Nanobody substitutions against a Kribbella excisionase-family protein

The target is an excisionase-family DNA-binding domain protein from Kribbella.

Target sequence: MSERDGLTEGDLFPMSIAEASITNTAPLLLTVEQAAQQLGIGRTTVFALLKSGELESIPLGRLRRIPAECITEYIDRLRAAARDNRQAA

Starting nanobody, numbered sequentially along the chain: QVQLVESGGGLVQPGGSLRLSCAASGFSVSDKIMNWYRQVPGQGLEWVTSILAIGTAHYADSVKGRFTVSRDNPKSTVSLQMNSLKPEDTGVYYCMALEPGPIIEFHWGQGTQVTVSS

The predicted pose of the binder on its target:
């Protein structure tokens, strides 16, 4: 299940992003370290999740960044898996 | 042995408050996503709230503004403050600990009953 089909027109233009970013309380793109801190796991585990496809990332030059929405989507999948685990018992 | 034990449930009138507690033993909660789910009579298991290891909390729309989750890592506890309770909040509340990663383990508590009725 995907909550997004990809980029929207707003994602391609800085003016929309800048306006939203004035009230930004968290980065829209996370470093691997920031994603690890949010999930409570090590950087090696984040890389394993990226390799398996459980988290998405985008290249930014020589760096990789993890969209904050991908963290939310991953956690949503974990919540659904937990519910299925409880109900299967 | 890894164990989660919920407490603080009970009978309360609509508009009232309860504070649930979840005590962990046999593992550290500091690097876990801690969660509350509820089993509502006649419905499936419903996610209520999560609190990430870094302390960020997320809430189901049905409880935003009324419920507050918190963690106390040194005491190995997670709490759920429930205010402005409604009859639809009635159910068995479960604490659940999980660690994200390629191998995922779910640890569930036994549940505590919350009943909101006049």
């Amino acid at each position: 299940m995907s909550e997004r089909d990809g980029l929207t027109e707003g994602d391609l233009f800085p003016m929309s992003i800048a306006e939203a970013s004035i009230t930004n309380t968290a980065p829209l793109l996370l470093t691997v370290e920031q994603a690890a801190q949010q999930l409570g796991i090590g950087r090696t585990t984040v890389f394993a999740l990226l390799k398996s496809g459980e988290l998405e990332s985008i290249p930014l030059g020589r760096l990789r960044r993890i969209p904050a929405e991908c963290i939310t989507e991953y956690i949503d999948r974990l919540r659904a898996a937990a519910r299925d685990n409880r109900q299967a018992a | 042995q890894v164990q989660l034990v919920e407490s603080g449930g009970g009978l309360v009138q609509p508009g009232g408050s309860l504070r649930l507690s979840c005590a962990a033993s046999g593992f550290s909660v500091s690097d876990k996503i801690m969660n509350w789910y509820r089993q509502v009579p006649g419905q499936g298991l419903e996610w209520v709230t999560s609190i990430l290891a870094i302390g960020t909390a997320h809430y189901a729309d049905s409880v935003k503004g009324r419920f507050t989750v918190s963690r106390d890592n040194p005491k190995s506890t997670v709490s759920l403050q429930m205010n402005s309770l409604k009859p639809e909040d009635t159910g068995v509340y479960y604490c659940m600990a999980l660690e994200p990663g390629p191998i995922i383990e779910f640890h569930w508590g036994q549940g505590t009953q919350v009943t909101v009725s006049s």

Every structure and binding effect described here is computed, and none is measured.

In the starting nanobody, D31 in CDR1 grazes target G40, and S50 in CDR2 hydrogen-bonds to target R79. What does D31G/S50A do?

Prediction: The pair is predicted to be harmful, and the starting design remains the template. The variant cannot be placed reliably on the target. Both substitutions remove polar groups, but their effects cannot be separated.

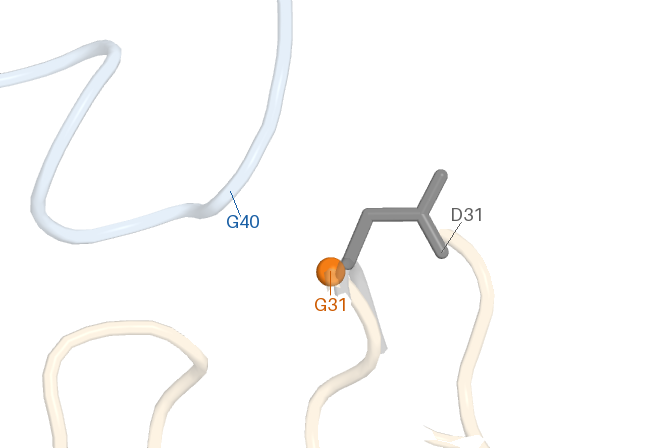
D31G near target G40, overlaid on the template's pose, with the old side chain in gray, the new one in orange and target residues in blue. Dashes in these pictures mark polar contacts in a single prediction; the text follows the consensus of the predictions, so the two can differ.

I54 in CDR2 rests against target Q38. How does I54Y fare?

Prediction: Computed binding goes down sharply, and no dependable binding mode emerges. Tyrosine's long aromatic side chain may be too bulky for a spot beside the target helix that accommodates a compact isoleucine.

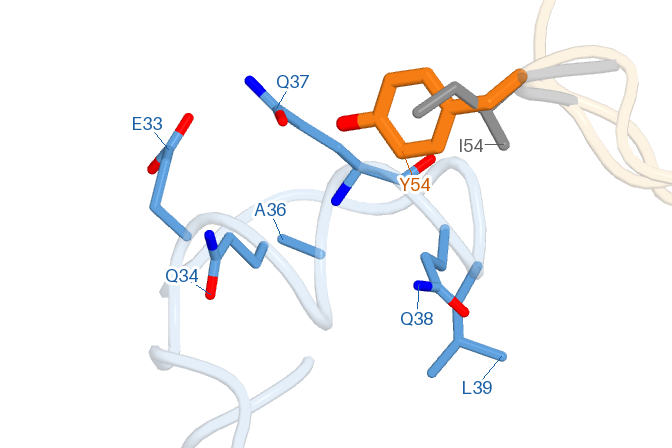
I54Y superimposed on the template's pose, near target Q34, Q37, Q38 and L39.

While I54 meets target Q38, F106 in CDR3 lies across target A81, A82 and N85. What follows from I54D/F106P?

Prediction: The modelled interface deteriorates severely, leaving the nanobody's position uncertain. Aspartate brings a charge to a hydrophobic side chain's place, while proline removes a broad ring and constrains the backbone. Either could be responsible.

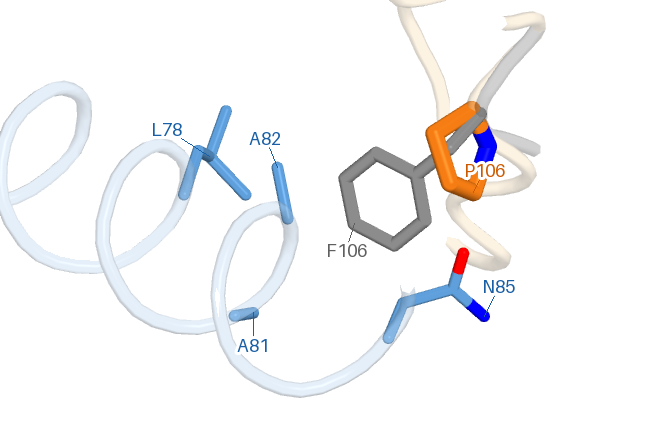
F106P overlaid on the template's pose, beside target L78, A81, A82 and N85.

P100 in CDR3 touches target I41, Y74 and L78. What is the effect of P100I?

Prediction: This substitution is expected to enhance affinity, and the variant becomes the template. I100 keeps target I41 and L78 and reaches L39 in place of Y74. Elsewhere, nanobody I33 gains contact with target L39, nanobody L45 meets target Q87, and nanobody H58 hydrogen-bonds to target R79. The backbone hydrogen bond from nanobody G101 to target Y74 is lost. Isoleucine probably fills this hydrophobic patch better than proline, enough to outweigh that loss.

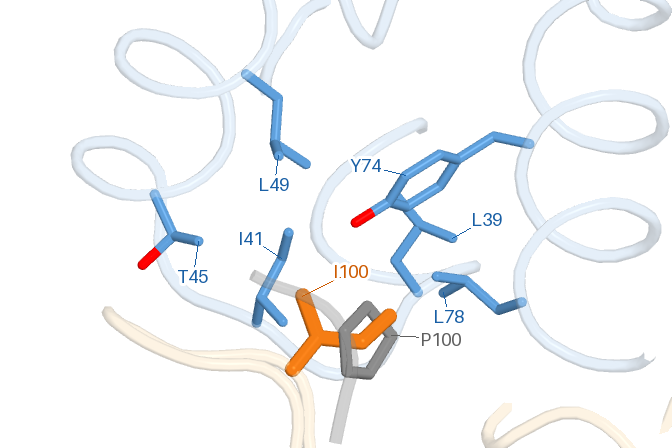
P100I among target L39, I41, Y74 and L78.

I100 now sits among target L39, I41 and L78, and F106 covers target A81, A82 and N85. How does I100W/F106I compare with the template?

Prediction: The combination is predicted to be highly damaging and yields no trustworthy complex. Tryptophan may overfill the patch, or isoleucine may cover the alanines poorly. Both changes preserve hydrophobic character, which suggests that shape matters too.

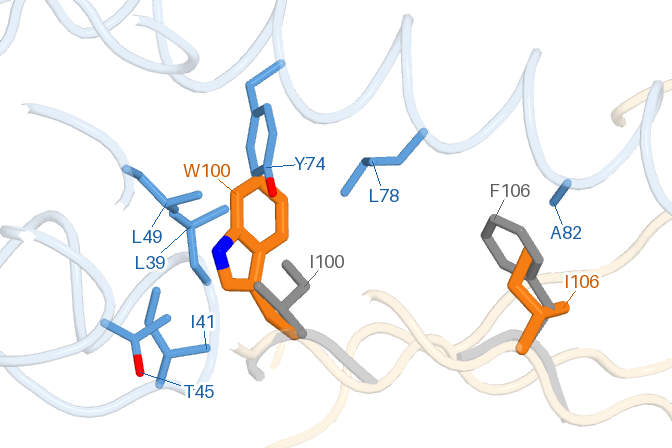
I100W/F106I superimposed on the template's pose, with target L39, I41, Y74, L78 and A82.

In the current template, I54 contacts both Q37 and Q38 of the target. What happens with I54R?

Prediction: Affinity is expected to fall steeply, and the variant finds no well-defined position. Arginine could in principle hydrogen-bond to glutamines, but its length and charge seem ill suited to this site.

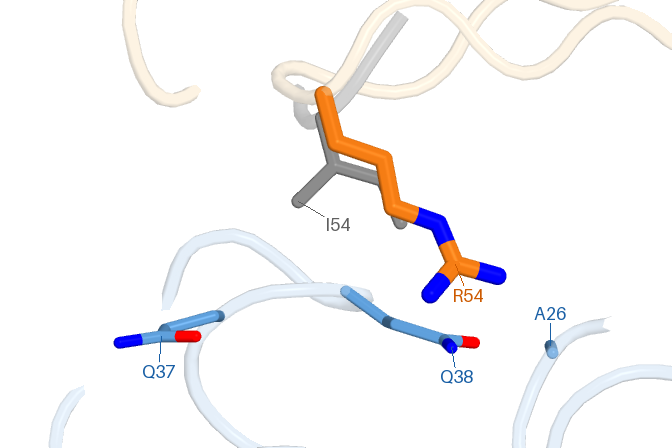
I54R overlaid on the template's pose, near target Q37 and Q38.

I104 in CDR3 leans on target L78. What does I104Q do to binding?

Prediction: Computed binding goes down. Q104 still reaches target L78, but the contacts of nanobody I33, L45 and H58 with target L39, Q87 and R79, respectively, disappear. A flexible, polar side chain is probably a poorer partner for leucine and may let the nanobody shift.

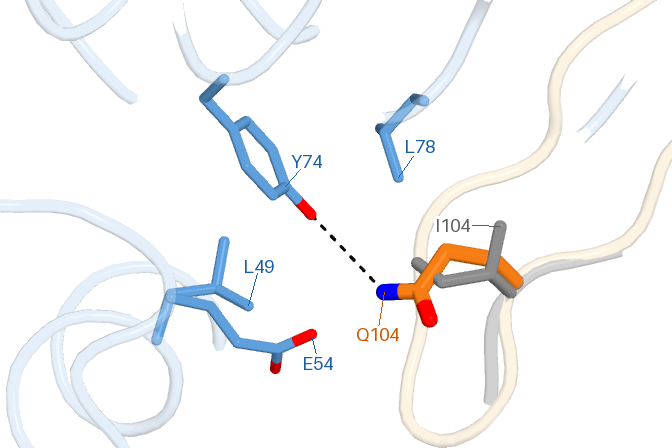
I104Q beside target Y74 and L78.

The template still has I104 against target L78. What about its isomer, in I104L?

Prediction: The change is predicted to be harmful. L104 also touches target L78, so the contacts alone do not explain the decline. Isoleucine branches at the beta carbon, next to the backbone, whereas leucine branches farther out, and that difference may affect how the loop sits.

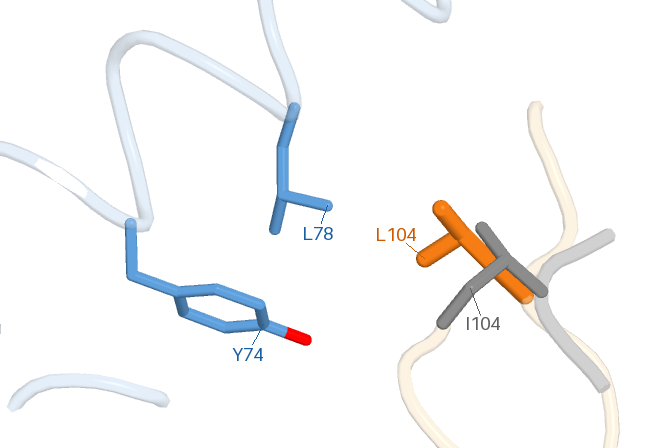
I104L with target Y74 and L78.

H58 in CDR2 hydrogen-bonds to target R79, and I104 contacts target L78. What is the result of H58Q/I104V?

Prediction: The modelled interface improves, and both substitutions enter the template. Q58 maintains the hydrogen bond to R79, and V104 stays against L78. Glutamine's amide oxygen is a good acceptor for arginine, and valine retains beta branching in a smaller side chain. Since the partners are unchanged and the substitutions arrive together, neither can be given the credit.

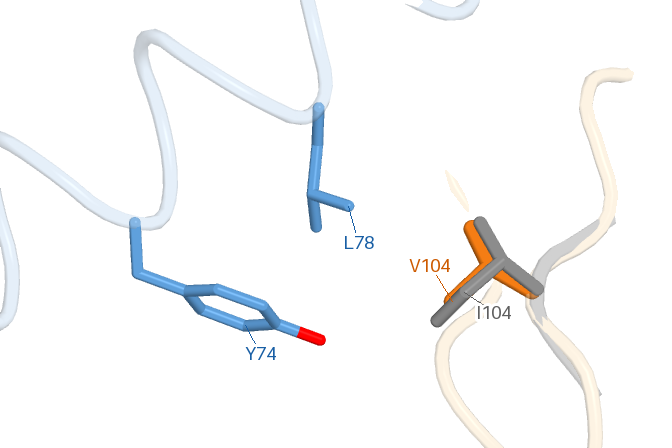
I104V next to target Y74 and L78.

Nanobody Q58 now holds the hydrogen bond to target R79. How does Q58W perform?

Prediction: It is expected to reduce affinity. W58 settles against target I75 and gives up the bond to R79. The new hydrophobic contact apparently fails to make up for depriving the arginine of a polar partner.

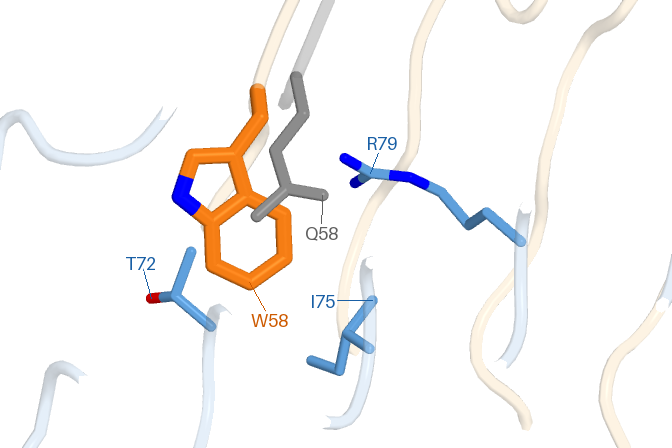
Q58W near target T72, I75 and R79.

Nanobody F106 spans target A81, A82 and N85. What does F106L do on its own?

Prediction: The effect is predicted to be severely damaging, with no reliable docking arrangement. Alanines leave a shallow surface on a helix, which a broad, flat ring probably covers better than leucine can. This also suggests that losing F106 could have sufficed to spoil the earlier paired variants at this position.

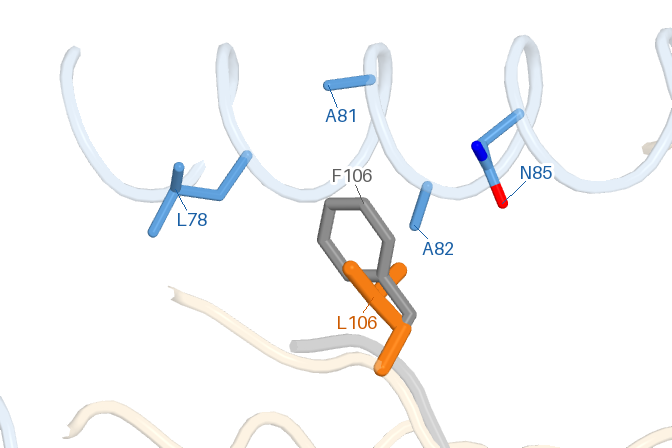
F106L superimposed on the template's pose, alongside target L78, A81, A82 and N85.

Nanobody I54 remains against target Q37 and Q38. What is the outcome of I54D alone?

Prediction: Computed binding drops heavily, and the placement of the nanobody becomes unreliable. Aspartate is small, so bulk cannot be the only problem at this position. A charge may be costly to shield from water here, and the beta branch is also gone.

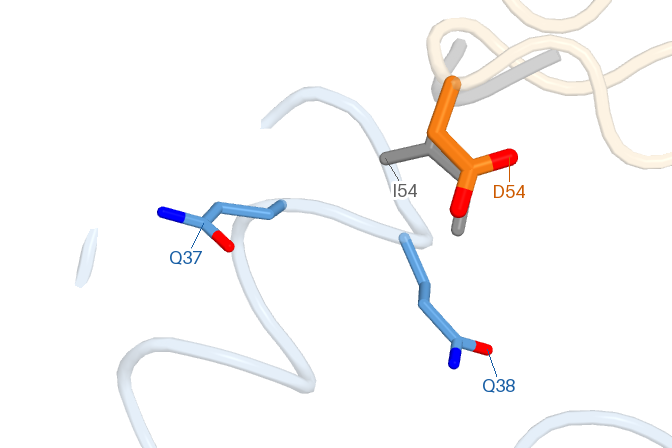
I54D overlaid on the template's pose, beside target Q37 and Q38.

With I54 touching the same target glutamines, how does I54T fare?

Prediction: It is predicted to be harmless but brings no gain, so the template keeps I54. T54 preserves the contacts with Q37 and Q38. Threonine is polar, yet uncharged and beta-branched, which suggests that compact shape and neutrality count for more here than strict hydrophobicity.

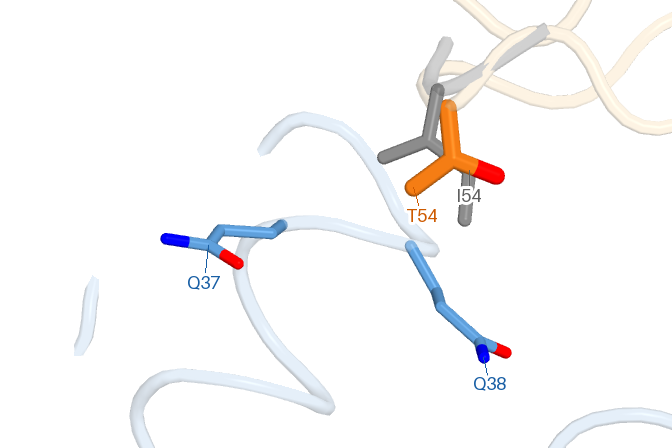
I54T against target Q37 and Q38.

I33 in CDR1 bridges target L39 and I75. What follows from I33F?

Prediction: The modelled interface deteriorates. F33 retains I75 but loses L39, and a new hydrogen bond from nanobody W108 to target N85 does not compensate. The rigid ring probably cannot nestle against both aliphatic residues as isoleucine does.

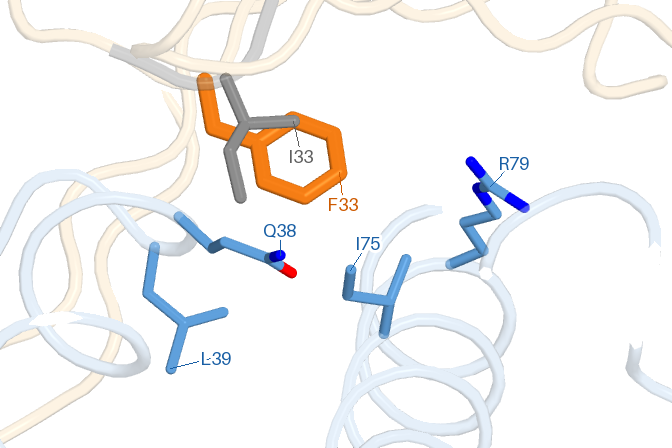
I33F among target Q38, L39, I75 and R79.

Nanobody D31 only brushes target G40, while I54 contacts target Q37 and Q38. What does D31E/I54V do?

Prediction: The pair is predicted to be tolerated, with binding essentially unchanged, and is not carried forward. E31 remains at the fringe near G40, and V54 touches both glutamines. Valine fits the apparent preference for a compact, neutral, beta-branched residue, although the paired test could hide offsetting effects.

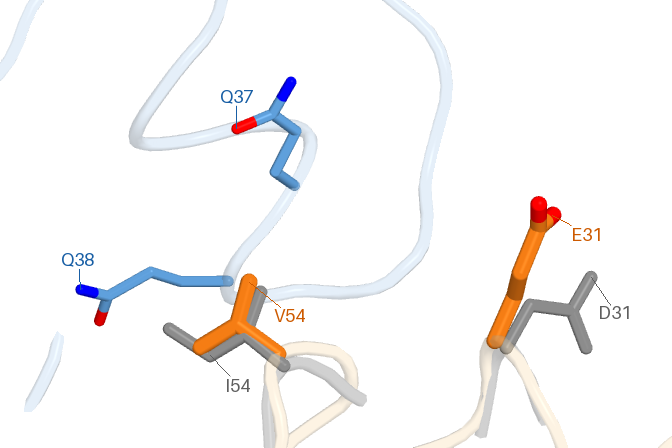
D31E/I54V, shown with target Q37 and Q38.

Nanobody S50 hydrogen-bonds to target R79. What is the effect of S50G?

Prediction: The substitution is predicted to be advantageous and joins the template. G50 makes only marginal contact with R79, but N35 in the nanobody's CDR1 now hydrogen-bonds to that arginine. Removing the serine side chain may give R79 room to settle against a different partner.

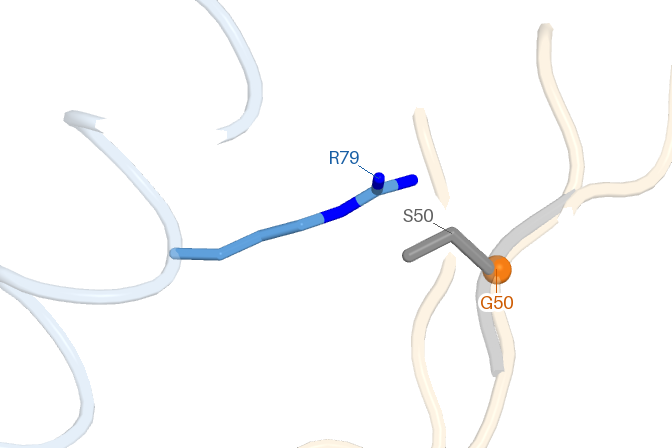
S50G beside target R79.

Nanobody G50 lies just within reach of target R79. How does G50A compare?

Prediction: Affinity is expected to decrease, so glycine stays. A50 likewise only skims R79, and framework Y37 of the nanobody loses its contact with target R83. Even a methyl group may crowd the space around R79 enough to shift the neighboring interface.

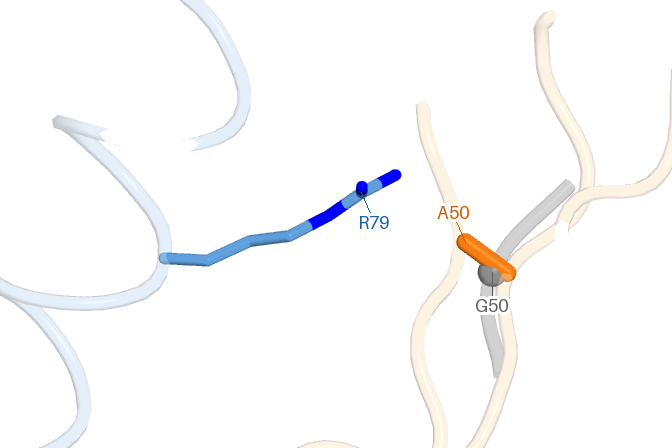
G50A next to target R79.

The best design overall carries S50G/H58Q/P100I/I104V. Its computed binding is far better than that of the starting nanobody, and its interface is modelled with confidence.

Final sequence: QVQLVESGGGLVQPGGSLRLSCAASGFSVSDKIMNWYRQVPGQGLEWVTGILAIGTAQYADSVKGRFTVSRDNPKSTVSLQMNSLKPEDTGVYYCMALEIGPIVEFHWGQGTQVTVSS

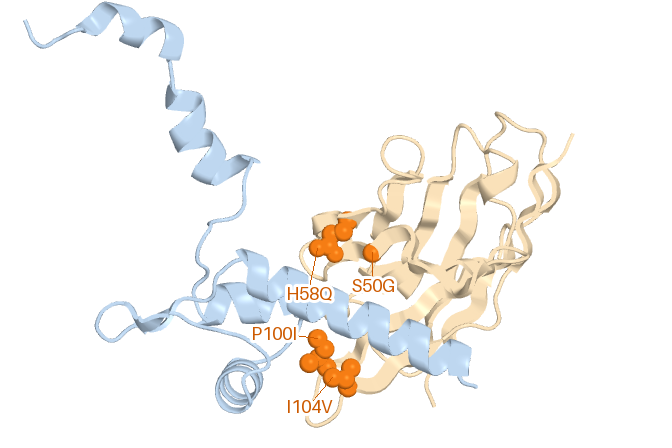
The whole final complex, with the target in pale blue, the nanobody in pale orange and the side chains that differ from the start as orange spheres.

For this target, the predictions favor closely fitted hydrophobic side chains over the surface formed by its L39, I41, I75 and L78. Nanobody I33, L98, I100 and V104 provide them. Isoleucine is preferred to proline at position 100 and to phenylalanine at 33. Position 104 appears to suit a beta-branched hydrophobic residue, as both leucine and glutamine do worse than isoleucine. Over target A81 and A82, the models favor keeping the aromatic ring of nanobody F106.

Target R79 appears to need both space and hydrogen-bond partners. The favored arrangement has glycine at nanobody position 50, with N35 and Q58 bonding to the arginine, Y37 bonding to its backbone and W47 lying alongside. Alanine at 50 and tryptophan at 58 both lower computed binding. Framework L45, Y94 and W108 extend the nanobody's contact along the target helix around R86, though they are untested by substitution.

Beside target Q37 and Q38, the predictions favor a compact, uncharged, beta-branched residue at nanobody position 54, whether isoleucine, threonine or probably valine. The largest predicted losses from single substitutions come from placing a charge or a bulky ring there, or from replacing the ring of F106.